# Antibody Fv design against a Crossiella DUF7878 domain-containing protein

Target, a DUF7878 domain-containing protein from Crossiella: MVELELTGLAGPGSGGHSAAEISENVEGTLRLLDDGRELYAEQDFPVVKLAAALRRWLAVPAAGRASFSFDDDSFAMSQGVLVIDRVPDGWRFGSVYAPGEFSAALPDTAADQVVLIFLATLRREFAQLLGRELEQYC

Starting Fv, numbered sequentially along each chain: VH: EVQLQQSGAELVRPGASVKLSCKASGYVLKTYYLHWVKQTPVHGLEWIGAIKPKSANDVYNQKFKGKATLTADISSTTAYMELRSLTSEDSAVYFCISFDSSSYRDYWGQGTTLTVSS VL: DIVMTQSPSSLAVSAGEKVTLSCKSSQSLDYIYNWPYFLAWYQQKPGLSPTLLIYWASKLASGVPDRFTGSGSGTDFTLTITSVQAEDLAVYYCKQYFGLTTFGGGTKLEIK

Structure prediction before any mutation:
């Protein structure tokens, strides 16, 4: 089972932070797992920005949907930080930070579920952390 | 718009150290990596390394480990590169760079010329 | 480290000529299936900082004239300038960004 695991969600302190400040400073530990094997892990990951990018990707129906690449300048290798690669056998998850470590290829519905579970987890943890709805920031 | 203003030209003796600066405007320096590049006529552009000011994470080209040290001061929005044990091979133009992955646009400083002369 | 090798080191052409600059990487710059390669081209005019011309091997940066064309695959990449103009006098660098950034040695283009 492929998972995008989120733990340790943290944000800026209290006070009047802009939407951009919240998007940039709400961070968590992101782990890419395949049957419990860690393929990639990153602390202080900008998970709100990732969520926004993943929501845009999911909005395209799978039949016409291109590969996903999360690109962000908070990383020294800033392109392909997280990828969902459309290969002939389905969708495989990976990162340029672990270039030999792709997940098993997943069918459309299983790949969507990996992302939807991550988004649901972030939505819940974000509301607990800030008392606000994630959708205001994605 | 990001602007990167680099410190002025330096003339230094072999064996000394120098600290070059790069002041950012137009964005919050602390969350994005700022990169440094060396330019010589012989080698062209060589990537030195990068620093993320918020976490002080730095990454170096292995060739420049021990030569260059990257630091940043969030309060002044300024990044620094210290070059130590200078030789004539360190004479170069040095650039700081901020990449923008969302617009595919780079912001380069104007360059700082370092001359190491006995 | 991924080594980038450019050729020729310099050339001189007449205005209006077509030029082709070569960039080779020590390993393939693809990662994502059917995705553009992690390769960029830069132009540095005399006395100025480098500017981005091409990203993802073939995509023109904003404001770049369409006489510039990037192409290639795997380890072999080409920058082509159709009908070279006087303002194209520059050094051209390729850069890989699949791993930690490395540049090629540059190609100096002169206009006769």
């Amino acid at each position: 089972m492929v998972e995008l695991e989120l733990t340790g969600l943290a944000g800026p302190g209290s006070g009047g932070h802009s939407a951009a400040e919240i998007s940039e400073n709400v961070e968590g530990t992101l782990r890419l797992l395949d049957d419990g094997r860690e393929l990639y892990a990153e602390q202080d990951f900008p998970v709100v920005k990732l969520a926004a990018a993943l929501r845009r990707w999911l909005a395209v129906p799978a039949a016409g949907r291109a590969s996903f690449s999360f690109d962000d300048d908070s990383f020294a290798m800033s392109q392909g930080v997280l990828v969902i690669d459309r290969v002939p056998d389905g969708w495989r998850f990976g990162s340029v930070y672990a270039p030999g470590e792709f997940s098993a290829a997943l069918p459309d519905t299983a790949a969507d579920q990996v992302v939807l579970i991550f988004l649901a987890t972030l939505r819940r943890e974000f509301a607990q952390l800030l008392g606000r709805e994630l959708e205001q920031y994605c | 718009e990001v602007q990167l203003q680099q410190s002025g030209a330096e003339l230094v003796r072999p064996g000394a150290s120098v600290k070059l600066s790069c002041k950012a405007s137009g964005y919050v320096l602390k969350t994005y990596y700022l990169h440094w590049v060396k330019q010589t006529p012989v080698h062209g552009l060589e990537w030195i390394g990068a620093i993320k000011p918020k976490s002080a994470n730095d990454v170096y080209n292995q060739k420049f480990k021990g030569k260059a040290t990257l630091t940043a001061d969030i309060s002044s929005t300024t990044a620094y590169m210290e070059l130590r044990s200078l030789t004539s091979e360190d004479s170069a133009v040095y650039f700081c760079i901020s990449f923008d992955s969302s617009s595919y646009r780079d912001y380069w400083g104007q360059g700082t010329t370092l001359t190491v002369s006995s | 480290d991924i080594v980038m090798t450019q050729s020729p080191s310099s050339l001189a052409v007449s205005a209006g000529e077509k030029v082709t600059l070569s960039c080779k990487s020590s390993q393939s710059l693809d990662y994502i299936y059917n995705w553009p390669y992690f390769l960029a081209w830069y132009q540095q005019k005399p006395g100025l900082s480098p500017t981005l011309l091409i990203y993802w091997a073939s995509k023109l940066a904003s404001g770049v004239p369409d006489r510039f064309t990037g192409s290639g695959s795997g380890t072999d990449f080409t920058l082509t300038i159709t009908s070279v103009q006087a303002e194209d006098l520059a050094v051209y660098y390729c850069k890989q960004y699949f791993g930690l950034t490395t540049f090629g040695g540059g190609t100096k283009l002169e206009i006769k």

All structures and outcomes here were computed predictions, not laboratory measurements.

## 1. Light-chain F38Y

The light-chain F38Y variant showed better predicted binding and became the parent. In CDR-L1, Phe38 had packed against target Gln79 and Val96, whereas Tyr38 kept only Gln79. A hydroxyl may suit the surroundings of a polar glutamine, but no new hydrogen bond appeared, so the contacts left the gain unexplained.

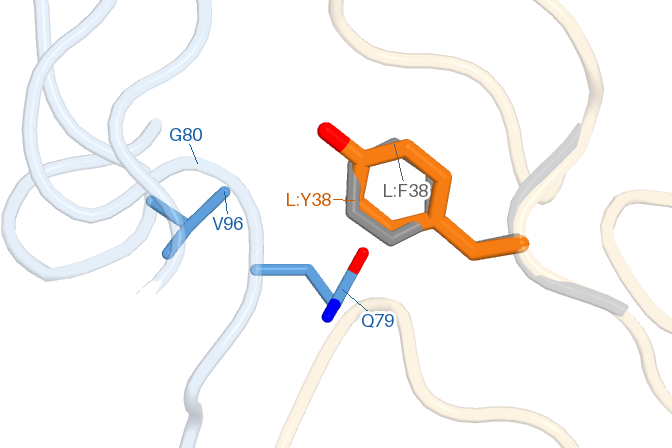
Light-chain F38Y near target Gln79 and Val96, with the old side chain gray, the new one orange and target residues blue. Each close-up shows one of several predicted models, with close polar atoms joined by dashes; the text goes by what most predictions agree on, which may be fewer bonds.

## 2. Heavy-chain K54E and light-chain Y97N

Predicted affinity for the heavy-chain K54E, light-chain Y97N variant went down sharply, and the parent was kept. Lys54 in CDR-H2 had made a hydrogen bond to target Asn25 and a salt bridge to target Glu27, while Tyr97 in CDR-L3 had packed against target Gln79. The variant could not be placed reliably on the target. Charge repulsion from Glu27 and loss of the aromatic ring were both plausible causes.

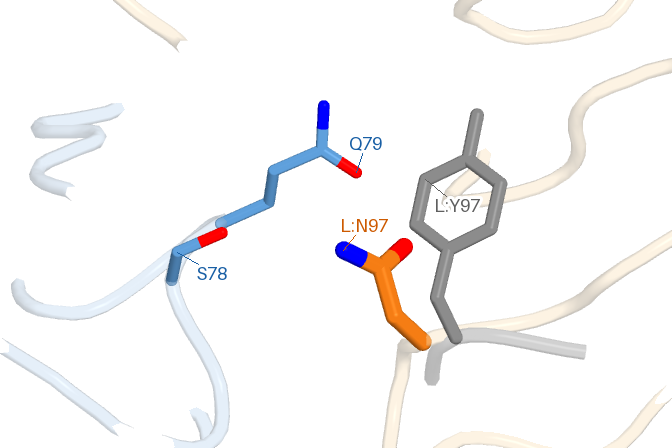
Light-chain Y97N near target Ser78 and Gln79.

## 3. Heavy-chain Y32T

With heavy-chain Y32T, modelled affinity stayed about where it was, and the mutation was not retained. Tyr32 in CDR-H1 had hydrogen-bonded to target Lys49 and rested against target Asp73 and Ser74. Threonine kept only the Asp73 contact, while heavy-chain Lys52 picked up packing on Ser74. The tyrosine's ring and hydrogen bond therefore seemed dispensable.

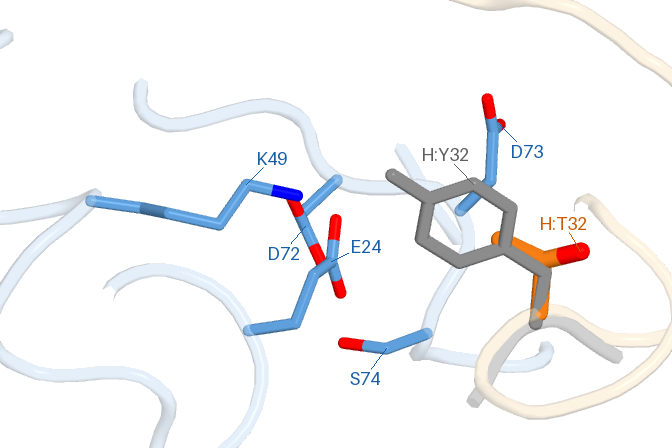
Heavy-chain Y32T near target Lys49, Asp73 and Ser74.

## 4. Heavy-chain N57K

The heavy-chain N57K form was predicted to grip the target more tightly and became the parent. Asn57 in CDR-H2 had made no consistent contact, but lysine formed a salt bridge with Asp44 in a target loop. Its length and positive charge probably let an idle position reach this carboxylate without giving up an existing interaction.

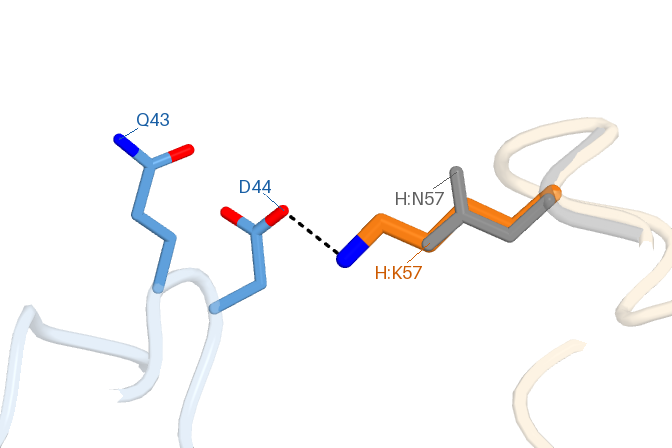
Heavy-chain N57K near target Gln43 and Asp44.

## 5. Heavy-chain T31S

In the heavy-chain T31S variant, computed recognition of the target was about equal to that of the parent, which was kept. Thr31 in CDR-H1 had hydrogen-bonded to Glu24 in a target helix. Serine preserved that bond and added packing and a backbone hydrogen bond to the same residue. Either small hydroxyl side chain apparently served, and the extra contacts brought no clear benefit.

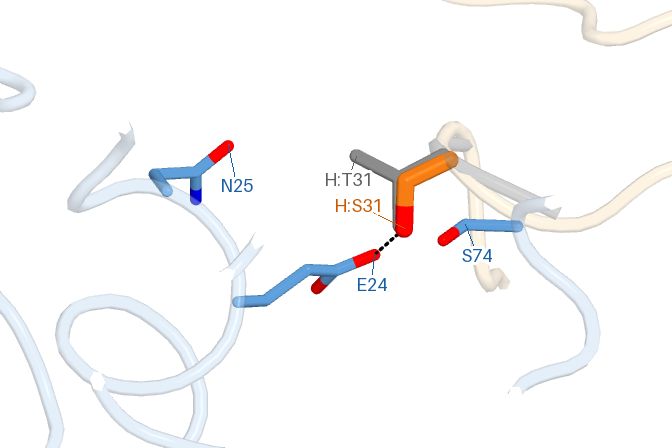
Heavy-chain T31S near target Glu24 and Asn25.

## 6. Light-chain Y33F

The light-chain Y33F variant showed poorer predicted binding and was set aside. Tyr33 in CDR-L1 had packed against target Val87 and Pro88, with its backbone hydrogen-bonded to target Asp85. Phenylalanine kept the Asp85 and Val87 contacts but lost Pro88. Elsewhere, heavy-chain Thr31 lost its bond to target Glu24, and light-chain Phe98 came off target Val96. The hydroxyl may have extended the ring's reach and helped seat the Fv.

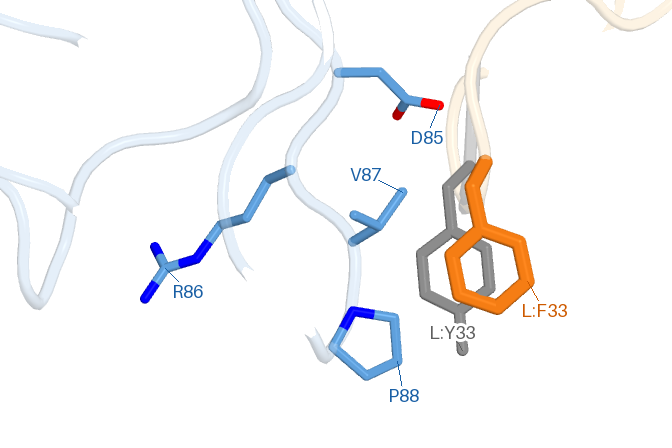
Light-chain Y33F near target Asp85, Val87 and Pro88.

## 7. Light-chain N34T

Predicted affinity for the light-chain N34T variant dropped steeply, so the parent stood. Asn34 in CDR-L1 had no persistent target contact, and threonine only grazed target Ser67 and Asp85. The neighboring light-chain Trp35, however, lost its packing against target Ser67 and Ser69. Asparagine can adopt backbone angles that β-branched threonine tolerates poorly, so the mutation may have distorted the loop as a whole.

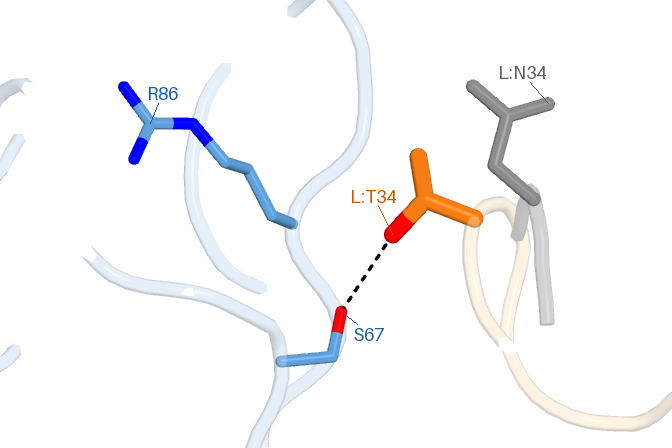
Light-chain N34T near target Ser67 and Arg86.

## 8. Heavy-chain L29V

With heavy-chain L29V, computed affinity remained essentially level, and the parent was kept. Both leucine and the shorter valine packed against target Glu24 from CDR-H1. Heavy-chain Thr31 lost its hydrogen bond to that glutamate at no evident cost, suggesting that the bond contributed little.

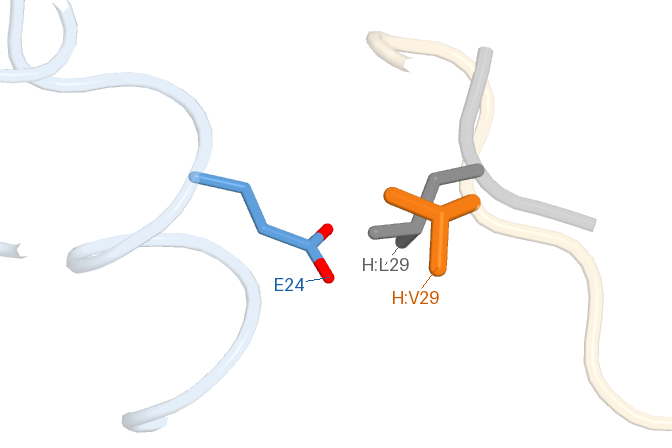
Heavy-chain L29V near target Glu24.

## 9. Heavy-chain Y32R and light-chain F98L

The form carrying heavy-chain Y32R and light-chain F98L was predicted to hold the target more tightly and became the parent. Arg32 gave up the tyrosine's contacts with target Lys49 and Ser74, but still packed against target Asp73 and added a salt bridge to it. In CDR-L3, Phe98 had packed on target Val96, whereas leucine only brushed Val96 and Met77. Light-chain Trp56 gained packing on target Gln79, and heavy-chain Ser101 lost its hydrogen bond there.

A positive charge plausibly suited Asp73, especially with the like-charged heavy-chain Asp100 nearby. Neither mutation was tested alone, however, so the gain belonged to the pair.

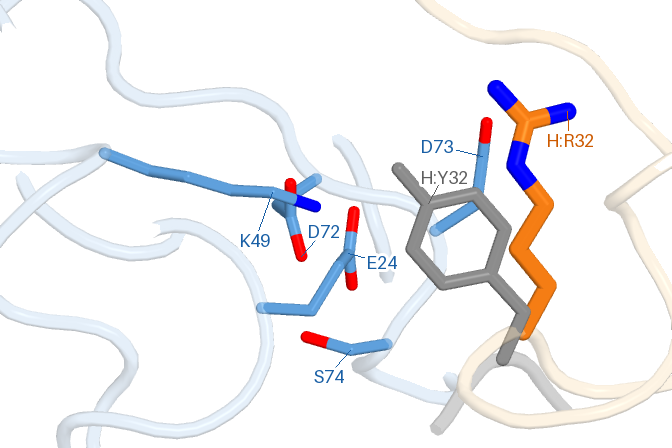
Heavy-chain Y32R near target Lys49, Asp73 and Ser74.

## 10. Heavy-chain F99L

In the heavy-chain F99L variant, predicted recognition roughly matched that of the parent, which stayed in place. Either side chain at this CDR-H3 position made only glancing contact with target Asp73. Heavy-chain Ser101 gained hydrogen bonds to target Ser78 and Gln79, and light-chain Tyr38 reached target Val96, but heavy-chain Arg32 lost its salt bridge to Asp73. These shifts may have offset one another.

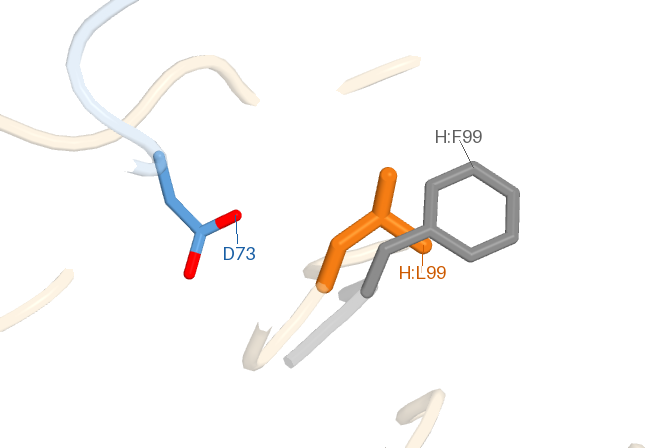
Heavy-chain F99L near target Asp73.

## 11. Heavy-chain K54T and light-chain Y97H

The heavy-chain K54T, light-chain Y97H variant showed much poorer predicted binding and was dropped. Thr54 lost the lysine's hydrogen bond to target Asn25 and found no lasting replacement. His97 kept the packing on target Gln79 and added a hydrogen bond to it. Meanwhile, heavy-chain Arg32 lost its salt bridge to target Asp73, and light-chain Trp56 came away from Gln79.

As in candidate 2, replacing Lys54 and Tyr97 together was costly, this time without introducing a negative charge. At least one of them probably mattered, but the paired mutations could not show which.

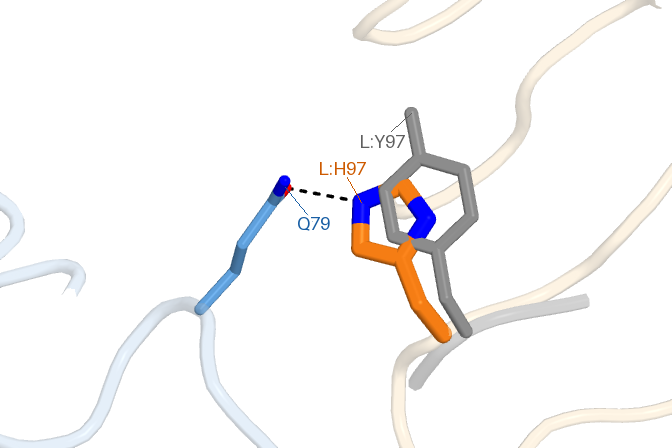
Light-chain Y97H near target Gln79.

## 12. Heavy-chain Y33F and light-chain G99A

Predicted affinity for the heavy-chain Y33F, light-chain G99A variant stayed about the same, and neither mutation was carried forward. Like tyrosine, Phe33 in CDR-H1 lay against target Ser74, Phe75 and Ala76 and made a backbone-to-backbone hydrogen bond with target Asp73. Ala99 in CDR-L3, like glycine, only skimmed target Met77. Unlike light-chain Tyr33, the heavy-chain tyrosine seemed not to need its hydroxyl.

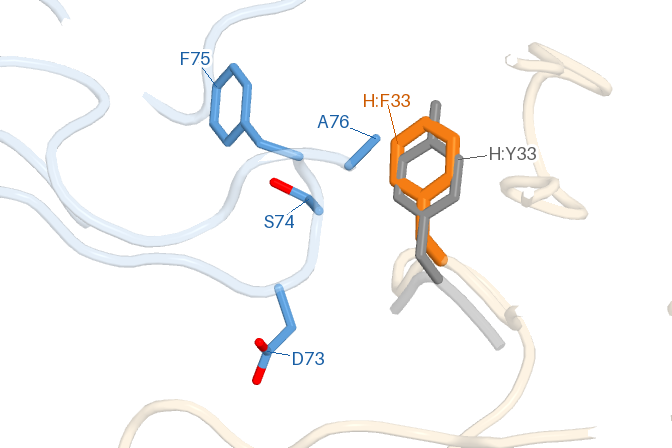
Heavy-chain Y33F near target Asp73, Ser74, Phe75 and Ala76.

## 13. Light-chain W35Q

With light-chain W35Q, modelled affinity hardly moved, and the parent was kept. Trp35 in CDR-L1 had covered target Ser67 and Ser69, while glutamine merely grazed Ser67. A large aromatic ring apparently gained little from these small polar residues. This also suggested that lost Trp35 packing alone did not explain the steep fall in candidate 7.

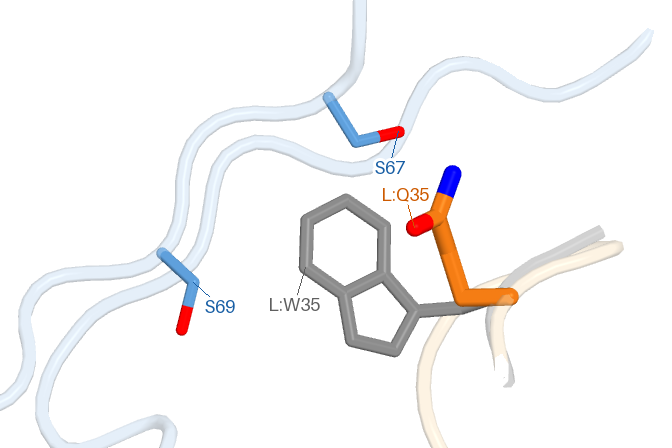
Light-chain W35Q near target Ser67 and Ser69.

## 14. Light-chain Y38F/G99V

The light-chain Y38F/G99V form was predicted to grip the target less tightly and was not kept. Phe38 regained packing on target Val96 alongside Gln79, and Val99, like glycine, made only marginal contact with target Met77. The decline was consistent with undoing the gain of candidate 1, although a branched residue in place of glycine could also have strained CDR-L3.

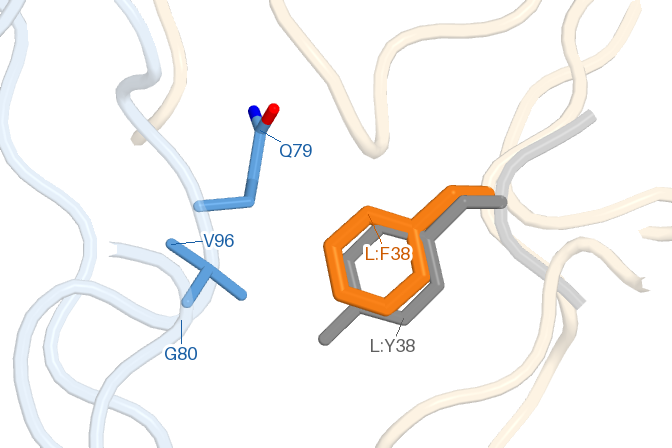
Light-chain Y38F near target Gln79 and Val96.

## 15. Heavy-chain T31K and light-chain Y31F

In the heavy-chain T31K, light-chain Y31F variant, computed recognition was on a par with the parent, and neither mutation was retained. Lys31 replaced the threonine's bond to target Glu24 with hydrogen bonds to the Glu24 backbone and Asn25, plus a salt bridge to Glu27. Phe31 in CDR-L1 kept the tyrosine's packing on target Val83, Ser95, Val96, Pro99 and Phe102, but lost its hydrogen bond to the Ser95 backbone.

Heavy-chain Ser101 also gained packing on target Gln79, as did light-chain Ile32 on target Phe102. Gains and losses may have cancelled, or both mutations may have been neutral.

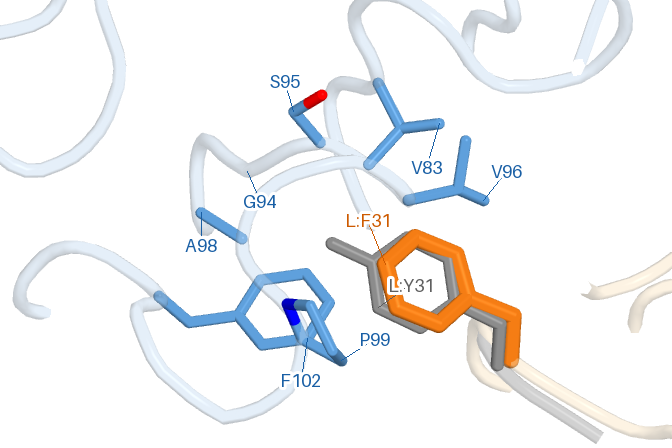
Light-chain Y31F near target Val83, Ser95, Val96, Pro99 and Phe102.

## 16. Heavy-chain Y104G and light-chain G99R

The heavy-chain Y104G, light-chain G99R variant showed far poorer predicted binding, and the parent stood. Tyr104 in CDR-H3 had lightly touched target Asp71 and Gln79, and glycine made no stable contact. Arg99 traded the glycine's faint contact with target Met77 for packing on target Pro99. These small differences did not account for so large a loss. Removing the ring may have loosened CDR-H3, or arginine may have fitted poorly beside a nonpolar surface.

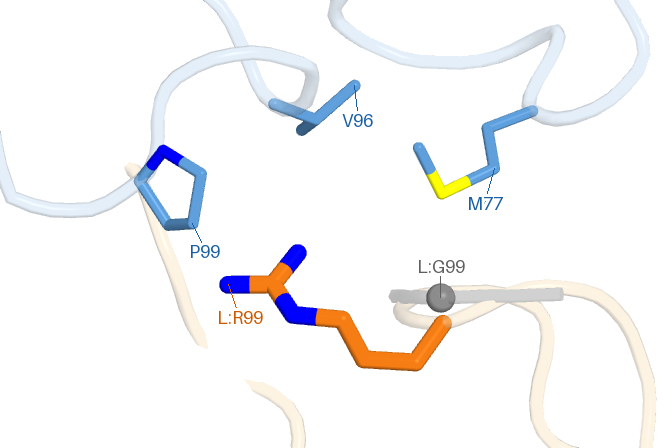
Light-chain G99R near target Met77, Val96 and Pro99.

## Final design and target preferences

Candidate 9 was the best overall, carrying heavy-chain Y32R/N57K and light-chain F38Y/F98L. Its interface was modelled with confidence, and its predicted binding was far better than that of the starting Fv.

Final Fv: VH: EVQLQQSGAELVRPGASVKLSCKASGYVLKTRYLHWVKQTPVHGLEWIGAIKPKSAKDVYNQKFKGKATLTADISSTTAYMELRSLTSEDSAVYFCISFDSSSYRDYWGQGTTLTVSS VL: DIVMTQSPSSLAVSAGEKVTLSCKSSQSLDYIYNWPYYLAWYQQKPGLSPTLLIYWASKLASGVPDRFTGSGSGTDFTLTITSVQAEDLAVYYCKQYLGLTTFGGGTKLEIK

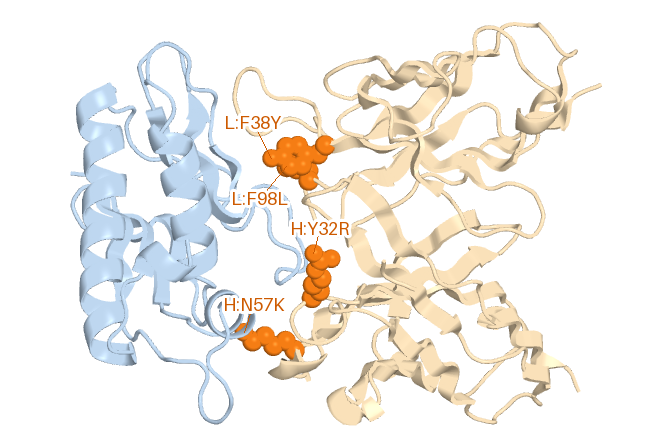
The final complex, with the target pale blue, the Fv pale orange and side chains that differ from the start shown as orange spheres.

On the heavy chain, the predictions favored long, positive side chains facing the target's acidic loop residues. Lys57 opposite target Asp44 was the clearest case, while Arg32 opposite target Asp73 was favored in combination with light-chain Leu98. Heavy-chain position 33 took either tyrosine or phenylalanine against target residues 74–76, and heavy-chain Lys52 and Ser101 hydrogen-bonded to the same loop but were never varied.

On the light chain, the predictions favored tyrosine at position 38 beside target Gln79, tyrosine at position 33 against target Val87 and Pro88, and asparagine at position 34, probably for loop shape. An aromatic ring at light-chain position 31 covered the largely hydrophobic target patch of Val83, Val96, Pro99 and Phe102. Heavy-chain positions 29, 31 and 99 and light-chain position 35 tolerated the replacements tried.

The predictions argued against replacing heavy-chain Lys54 and light-chain Tyr97 together. Valine or arginine at light-chain position 99 also warranted caution, as did glycine at heavy-chain position 104, though each was tested only alongside another mutation. Extra contacts alone did not reliably improve predicted binding, and residues that scarcely touched the target were not always safe to change.